Designing a minibinder against an Aquimarina DUF1064 protein

The target is a DUF1064 domain-containing protein from Aquimarina, possibly one domain of a longer chain. Its site consists of a helix face, a neighboring beta strand and the C-terminal tail.

Target sequence: MREDFALHYADRRAKERGYDAYRIVYREFVIPAMGSLKFQAYNELWLVTHIDWGLMVKSDYGRYDHWYTKEIRENAHEHGDRIEIVNTRKYQRKIRFLQVILKTNTDDGSKT

Starting binder, 82 residues: QPISLRVRIRDENGNSKRYFIPPPVKVDGDIWTYNVTRDDGKSPKPLFSITVKASDALPSALSEAKKRFGNKIEEAFVKHVN

The predicted pose of the binder on its target:
């Protein structure tokens, strides 16, 4: 989804889940040819904002492939808990997320 | 609901700078103004302002900050203020 929509989506979803505070980290990952990356994202929301063709995102929230058409590009694909990103291509590929970290302490806002 | 927003921005030299957006100053009716400052203790004066509708209740200040800082934003901390 577009980043501006993802920011609005993140705020709404945090509030729906009962959080009045959260931190957003802008993430970009390069997935090796025919490889994968795995993450644990408990108490977080990962929102896909860019995905190269041939990547697959699997998580406890669902599975989304790049060849899924207009819907993937126009809507937030929310992922969480156990996340795996699989590259089915023989070239390196990129993916970007908004990583939304829920229920952060106020001290997080004071870091340099 | 109003928000406070802290952002960390990478500048053109690769240095990270922090900005603070305190809870808004109410202007008139449904309009709020957020006065953005540098979060380093050296610049208490507002650097620029973000004007949003309070009734939007959405992260309009986040969206406006994203419009102004673009891809240079590394992270943002958001807190809704009662």
């Amino acid at each position: 989804m577009r980043e501006d929509f993802a920011l609005h989506y993140a705020d709404r979803r945090a509030k729906e889940r009962g959080y009045d505070a959260y931190r957003i980290v802008y993430r970009e990952f390069v997935i090796p040819a025919m490889g994968s990356l795995k993450f644990q994202a408990y108490n977080e929301l990962w929102l896909v904002t860019h995905i190269d063709w041939g990547l697959m995102v699997k998580s406890d929230y669902g599975r989304y492939d790049h060849w899924y058409t207009k819907e993937i590009r126009e809507n937030a694909h929310e992922h969480g808990d156990r996340i795996e990103i699989v590259n089915t291509r023989k070239y390196q590929r990129k993916i970007r997320f908004l990583q939304v970290i829920l229920k952060t302490n106020t001290d997080d806002g004071s870091k340099t | 609901q109003p928000i406070s927003l802290r952002v960390r921005i990478r500048d053109e030299n690769g240095n990270s700078k922090r900005y603070f957006i305190p809870p808004p100053v109410k202007v008139d009716g449904d309009i709020w103004t957020y006065n953005v400052t540098r979060d380093d203790g050296k610049s208490p004066k507002p650097l620029f302002s973000i004007t949003v509708k309070a009734s939007d209740a959405l992260p309009s200040a986040l969206s406006e900050a994203k419009k102004r800082f673009g891809n240079k934003i590394e992270e943002a901390f958001v807190k809704h203020v009662n």

At the start, binder strand 6 pairs with the target backbone at D20, Y22, I24 and Y26, while the binder's helix rests against target E3, L7 and H8. All structures and changes in binding here come from computation, not measurement. Each step applies edits to the template, the best binder so far, and numbered positions always belong to the binder.

The first step changes A to E at position 76, F to L at 77 and V to L at 78. A76 and V78 pair with the backbone of target I24 and Y22, and F77 lies across target A21, Y22, R23 and D108. The predicted effect is a large impairment, so the template stays. No reliable complex emerges. Putting a charge and reshaped side chains in the middle of the paired strand may spoil its fit.

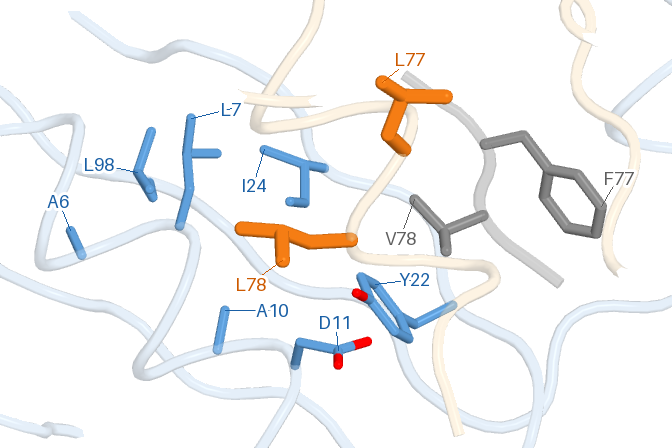
V to L at 78 and F to L at 77, overlaid on the template's pose near target L7, Y22 and I24, with old side chains gray, new ones orange and target residues blue. Dashes in these pictures mark polar contacts in a single prediction; the discussion ignores those that don't recur across predictions.

The next edits are V to I at position 27, N to I at 71 and E to S at 75. Only E75 has steady contacts, a salt bridge to target R23 and packing against V25. The set seems favorable to predicted binding, and the variant becomes the template. S75 keeps V25 but gives up the bridge, and neither isoleucine settles against the target. Elsewhere, binder R8 gains target T112 and binder D56 hydrogen-bonds to target H8. The benefit may be indirect, and no single edit can claim it.

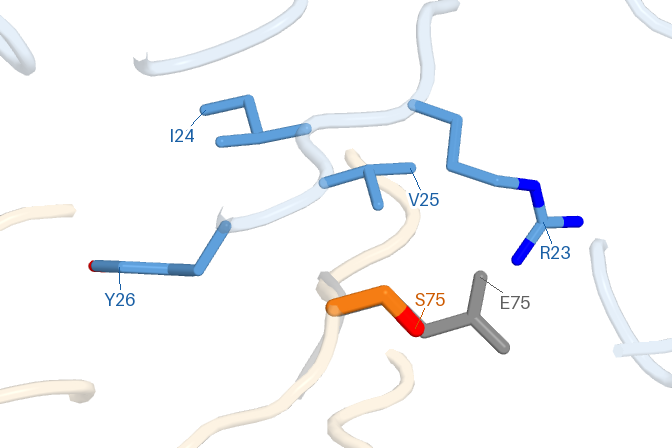
E to S at 75, beside target R23 and V25.

Next come R to H at position 6, L to Q at 58 and S to F at 75. R6 hydrogen-bonds to the backbone of target D108 and touches G109, L58 meets target L7, and S75 meets target V25. These edits sharply reduce predicted binding and are dropped. The binder's placement becomes uncertain. Histidine lacks arginine's reach, and glutamine is a poorer partner for a leucine, so either could contribute.

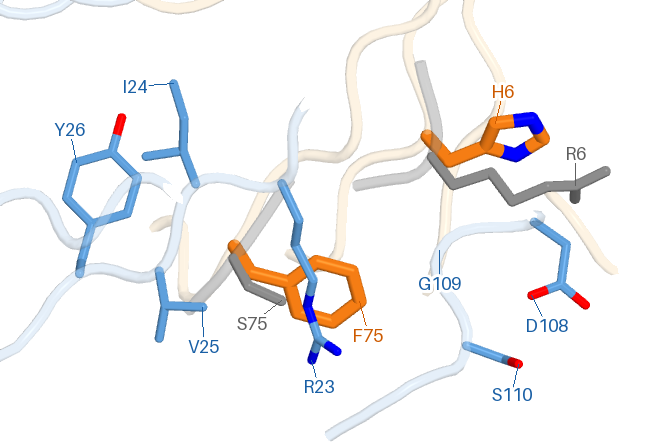
S to F at 75 and R to H at 6, with target V25, D108 and G109.

The following step changes R to M at position 6, K to R at 66 and I to L at 73. R6 holds the target's tail, K66 forms a salt bridge with target E3, and I73 rests on target Y26. Put simply, this binder is predicted to stick less tightly, and the template stays. R66 keeps the bridge and adds Y26, and L73 still meets Y26. However, M6 only grazes D108, as its side chain cannot donate a hydrogen bond. Binder D56 and L58 also lose target H8 and L7, and these losses may outweigh the gain.

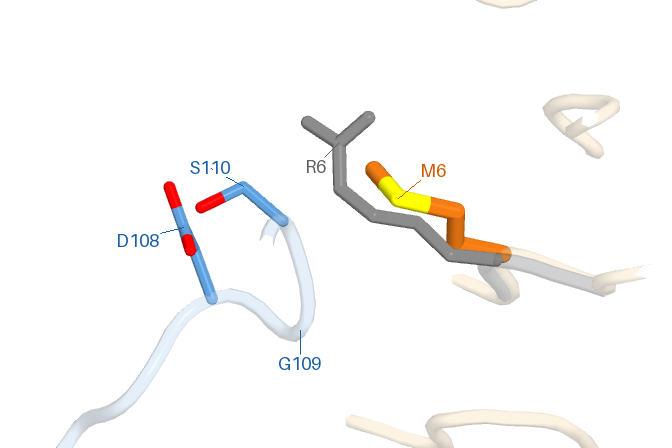
R to M at 6, near target D108, G109 and S110.

R to S at position 6, R to E at 18 and L to E at 62 follow. The arginines hydrogen-bond to the backbone of target D108 and S110, and L62 touches target L7. There is reason to expect much weaker binding, so none is kept. The model finds no dependable arrangement. Plausibly, removing two positive charges disfavors the aspartate-bearing tail, while E62 puts a charge against a hydrophobic residue.

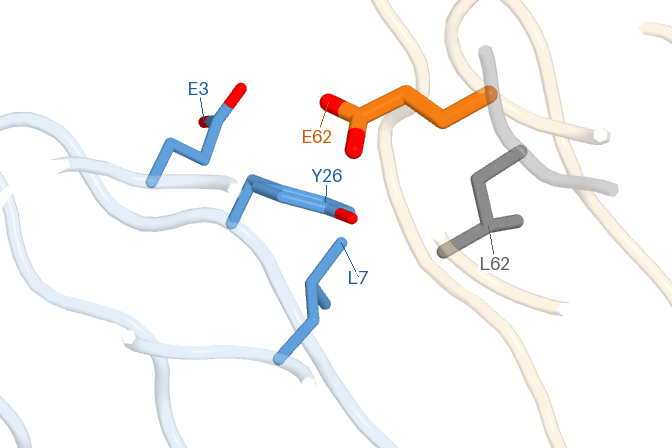
L to E at 62, with target E3, L7 and Y26.

The next pair is R to H at position 8 and I to W at 73, replacing contacts with target T112 and Y26 respectively. The computed result is a large impairment, and the pair is dropped. W73 hydrogen-bonds to target E3 and reaches L7, I24, Y26 and L98. Yet binder H8 has no lasting contact, and binder R6 loses target G109. A looser hold on the tail or crowding by the ring could be responsible. More contacts around one residue need not mean a better design.

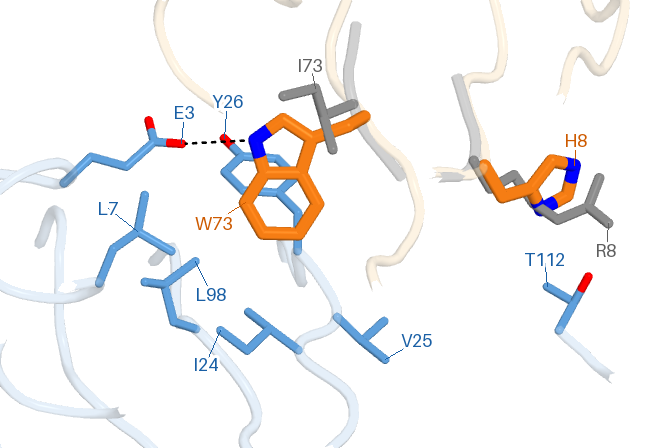
I to W at 73 and R to H at 8, with target E3, L7, Y26, L98 and T112.

Another step changes R to D at position 6, A to W at 76 and F to Y at 77. R6 contacts target D108 and G109, A76 pairs with target I24, and F77 spans target A21 to R23, D108 and G109. The combination seems highly unfavorable to predicted binding and is not kept. W76 retains the pairing and adds a hydrogen bond to Y26, but Y77 loses R23 and G109 while picking up D107. D6 lets go of the tail, perhaps repelled by its aspartates. Binder R18 and D56 lose their hydrogen bonds and binder L58 moves from target L7 to D11, suggesting a shifted interface.

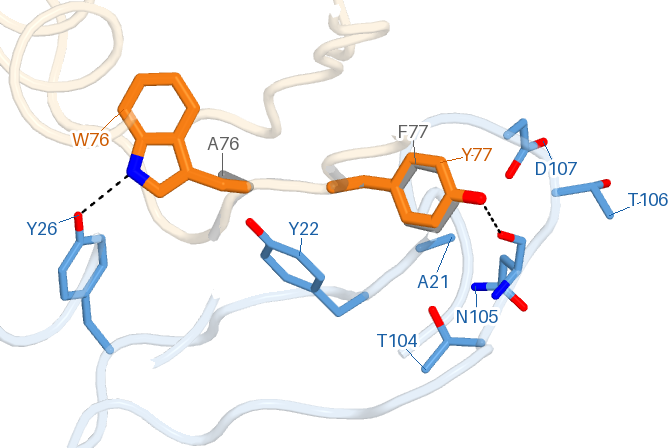
F to Y at 77 and A to W at 76, with target A21, Y22, Y26 and D107.

Next are R to N at position 6, A to S at 76 and H to N at 80. R6 reaches target D108, A76 pairs with target I24, and H80 pairs with target D20 while hydrogen-bonding to D11. In this binder, the edits greatly reduce predicted binding, and the template stands. No convincing docking remains. The shorter asparagines may fail to reach the old partners.

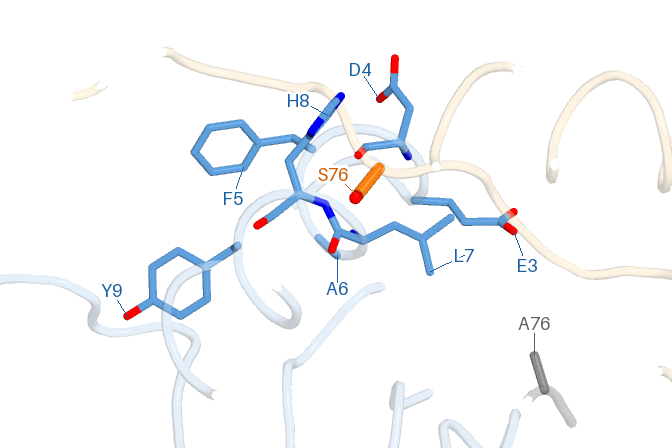
A to S at 76, overlaid on the template's pose, with target E3 through Y9.

The next step makes S to A at position 55, F to L at 77 and V to A at 78. S55 grazes target H8, F77 touches both the target's strand and its tail, and V78 pairs with and leans on target Y22. The variant is predicted to stick far less tightly and is set aside. A78 keeps both Y22 interactions and A55 has no steady partner, while L77 touches only target R23 and K103. Binder R8 and R18 lose the tail too. Possibly the phenylalanine ring helps hold strand and tail together.

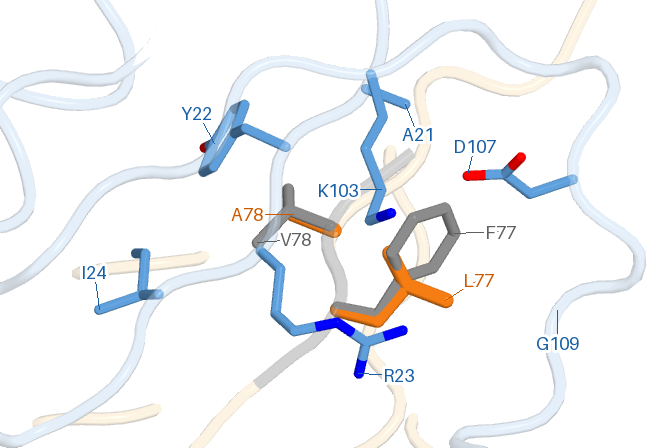
F to L at 77 and V to A at 78, with target Y22, R23 and K103.

L to F at position 58 and K to G at 79 replace residues touching target L7 and A21 respectively. Binding is expected to be much weaker, so the template stays. The complex cannot be modelled with confidence. The ring may crowd the target's helix, or glycine may make the binder's strand too flexible.

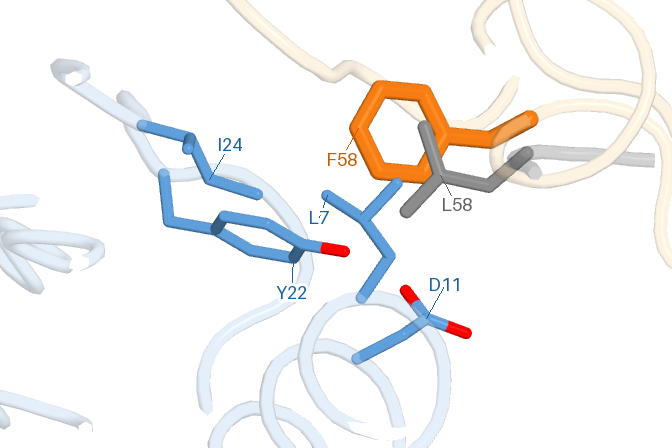
L to F at 58, with target L7, D11, Y22 and I24.

The following edits are R to K at position 8, S to N at 55 and I to F at 73. The old residues touch target T112, H8 (only lightly) and Y26, in that order. The prediction is a large impairment, and the edits are dropped. All three replacements keep the same partners, so the contacts do not explain the result.

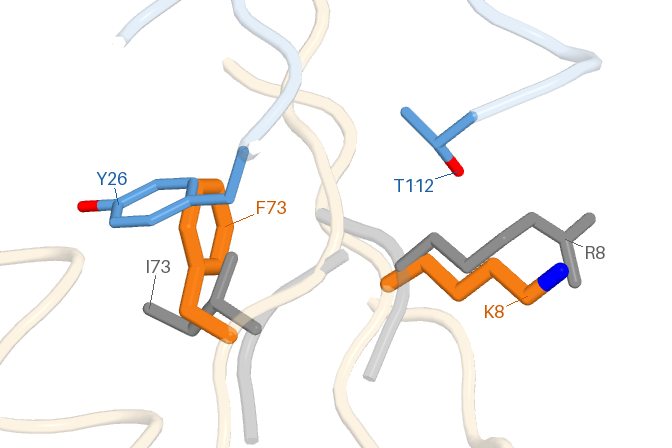
R to K at 8 and I to F at 73, with target T112 and Y26.

Next come P to V at position 46 and S to E at 75. P46 sits in a loop with no steady target contact, and S75 touches target V25. The pair seems favorable to predicted binding and joins the template. E75 keeps V25 and restores the salt bridge to target R23, although binder K66 loses its bridge to target E3. V46 stays clear of the target. Charge pairing may help, but an earlier winning step removed this same glutamate, so the loop edit could matter as well.

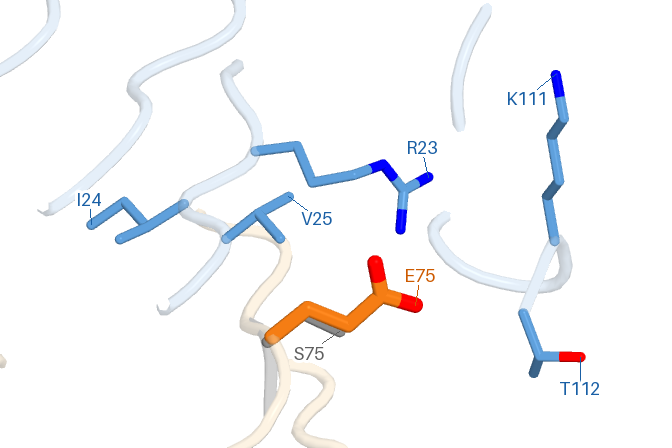
S to E at 75, with target R23 and V25.

The next step changes R to Y at position 6, E to A at 74 and E to P at 75. R6 now only brushes target D108 and G109, E74 pairs with the backbone of target Y26, and E75 contacts target R23 and V25. Modelled binding falls sharply, and the template stays. No trustworthy complex is found. Proline lacks a backbone NH and fits strands poorly, so it may distort the pairing in addition to removing the salt bridge.

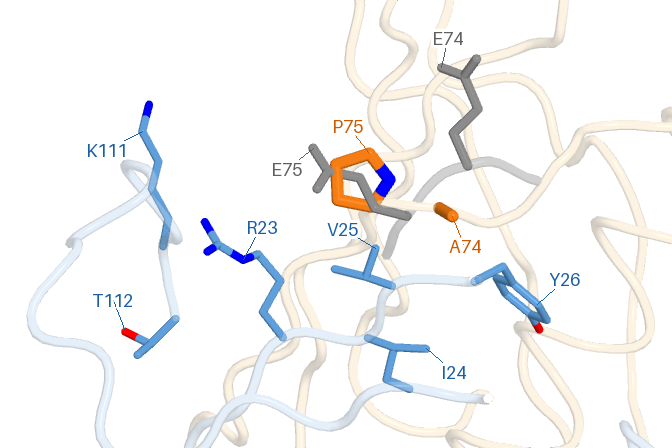
E to P at 75 and E to A at 74, with target R23, V25 and Y26.

P to N at position 59, L to Y at 62 and E to I at 75 follow. P59 nestles against target D4, L7 and H8, L62 also meets L7, and E75 bridges to target R23. Put simply, the binder is expected to stick much less tightly, and nothing is kept. Its position on the target is unresolved. Two of the edits reshape the compact nonpolar surface facing L7, a plausible cause.

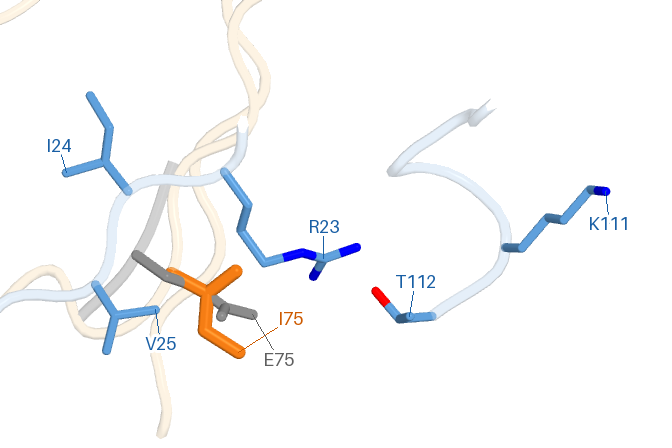
E to I at 75, beside target R23 and V25.

Next are D to L at position 56, E to K at 75 and H to F at 80. D56 hydrogen-bonds to target H8, E75 bridges to target R23, and H80 hydrogen-bonds to target D11 while touching K15 and D20. There is reason to expect far weaker binding, so the template stands. L56 merely skims H8, and K75 keeps V25 but turns toward target K111 and T112. F80 adds packing on target A14 and Y22 but cannot hydrogen-bond to D11. The extra packing apparently fails to make up for three lost polar interactions.

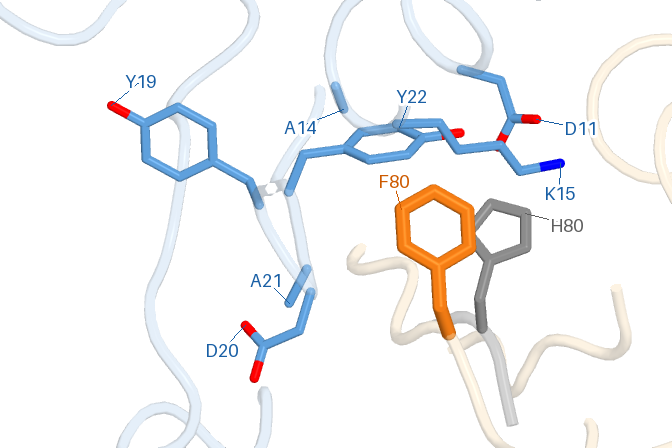
H to F at 80, with target D11, A14, K15, D20 and Y22.

Another step makes F to N at position 77, K to N at 79 and H to D at 80. F77 spans the target's strand and tail, K79 touches target A21, and H80 contacts target D11, K15 and D20. The computed effect is a large impairment, and the set is dropped. The binder has no well-defined placement. Losing the broad ring probably hurts, as may placing an aspartate near target D11 and D20.

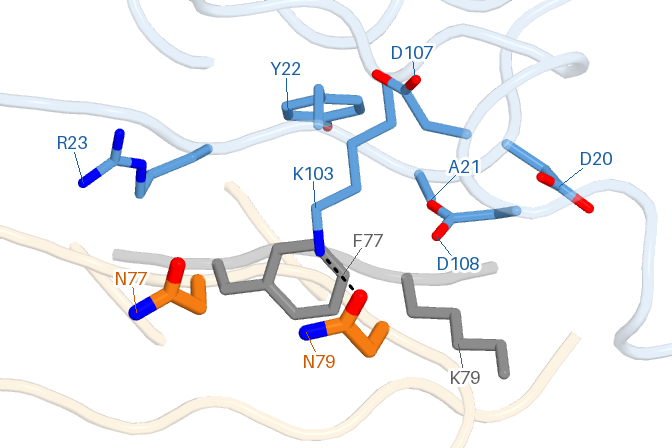
F to N at 77 and K to N at 79, with target A21, R23 and D108.

The next pair is S to Y at position 55 and H to R at 80. S55 grazes target H8, and H80 sits among target D11, K15 and D20. The pair seems strongly unfavorable to predicted binding and is not kept. R80 forms a salt bridge with D11 but loses K15, and Y55 finds no steady partner. Binder K66 regains target E3, while binder P59 loses target D4. Arginine may fit less snugly than histidine, though the contacts leave the size of the drop unexplained.

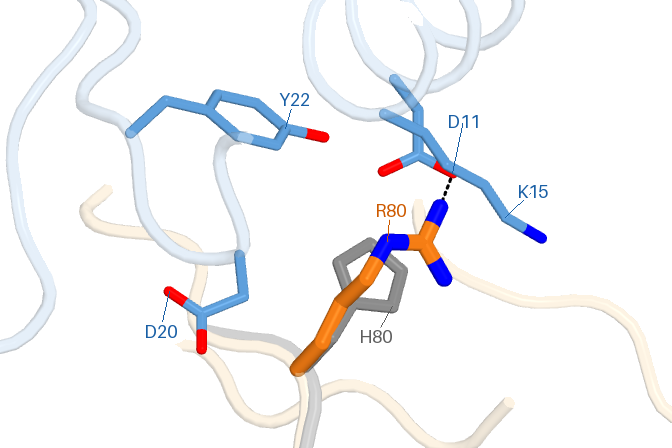
H to R at 80, with target D11, K15, D20 and Y22.

K to F at position 79 and H to Y at 80 replace the residue touching target A21 and the one hydrogen-bonding to target D11. These edits reduce predicted binding, and the template stays. F79 still meets A21, and Y80 keeps histidine's interactions while adding target Y22. However, binder F77 loses target A21 and G109, so the larger rings may displace their neighbor.

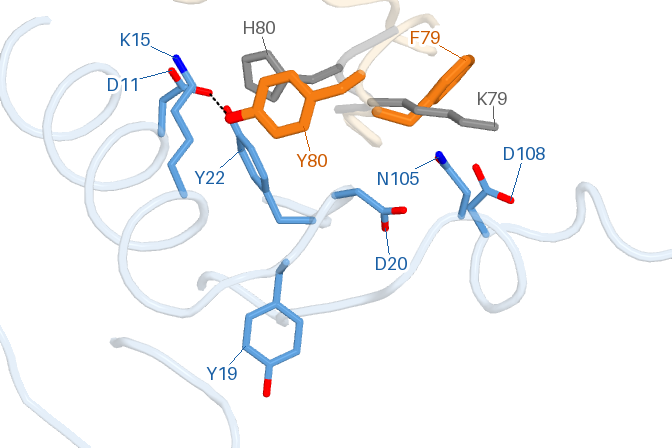
H to Y at 80 and K to F at 79, with target D11, K15, D20 and Y22.

R to I at position 6, S to F at 55 and E to L at 75 come next. R6 brushes target D108 and G109, S55 brushes target H8, and E75 contacts target R23 and V25. The variant is predicted to stick far less tightly and is dropped. No reliable binding arrangement appears. Three hydrophobic replacements may be poorly matched to these largely polar surroundings.

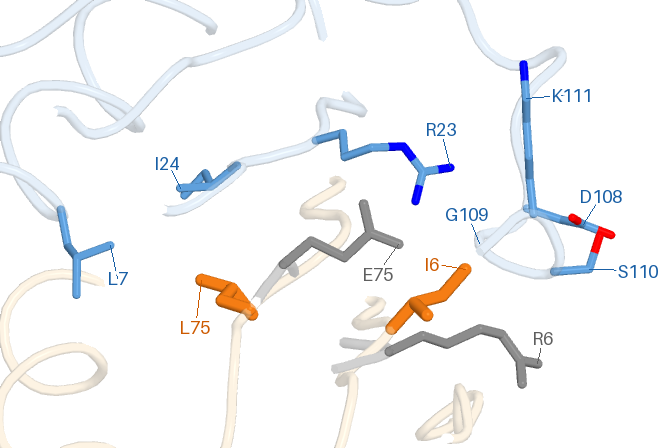
E to L at 75 and R to I at 6, overlaid on the template's pose, with target R23, D108 and G109.

The best design overall is the template formed by P to V at 46 and S to E at 75. It has a confidently modelled interface and far better predicted binding than the start.

Final sequence: QPISLRVRIRDENGNSKRYFIPPPVKIDGDIWTYNVTRDDGKSPKVLFSITVKASDALPSALSEAKKRFGIKIEEAFVKHVN

Position 75 is back to its original residue, leaving V to I at 27, P to V at 46 and N to I at 71 as the net edits. None steadily touches the target, so together they may act through the binder's own shape or stability.

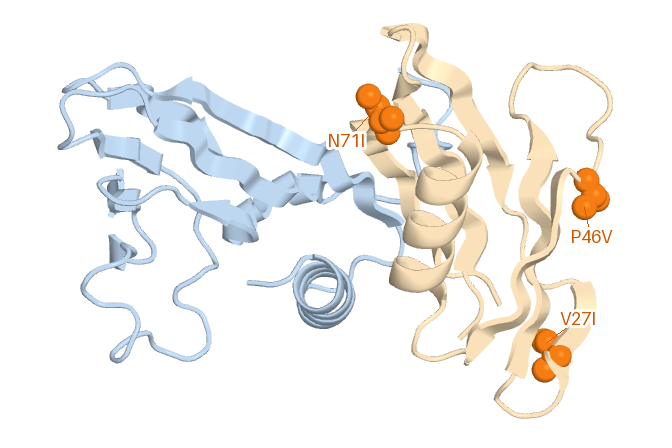
The final complex, with the target pale blue, the binder pale orange and side chains that differ from the start as orange spheres.

The predictions favor a binder whose strand pairs with target Y26, I24, Y22 and D20 through positions 74, 76, 78 and 80. Along that stretch they favor isoleucine at 73 against target Y26, small alanine at 76, phenylalanine at 77 spanning the target's strand and tail, valine at 78, lysine at 79, and histidine at 80 to hydrogen-bond with target D11. Glutamate at 75 suits target R23, though serine also appears in an improved design. Against the target's helix, they favor compact nonpolar L58, P59 and L62 around target L7, with binder D56 hydrogen-bonding to target H8. Arginines at 6, 8 and 18 suit the tail, where R18 bonds to the backbone of target S110.

The predictions disfavor proline or glycine in the pairing strand, polar or bulky residues facing target L7, added acids near the target's aspartates, and larger rings that add local contacts while others slip. Because every step combines edits, these preferences for individual positions remain inferences.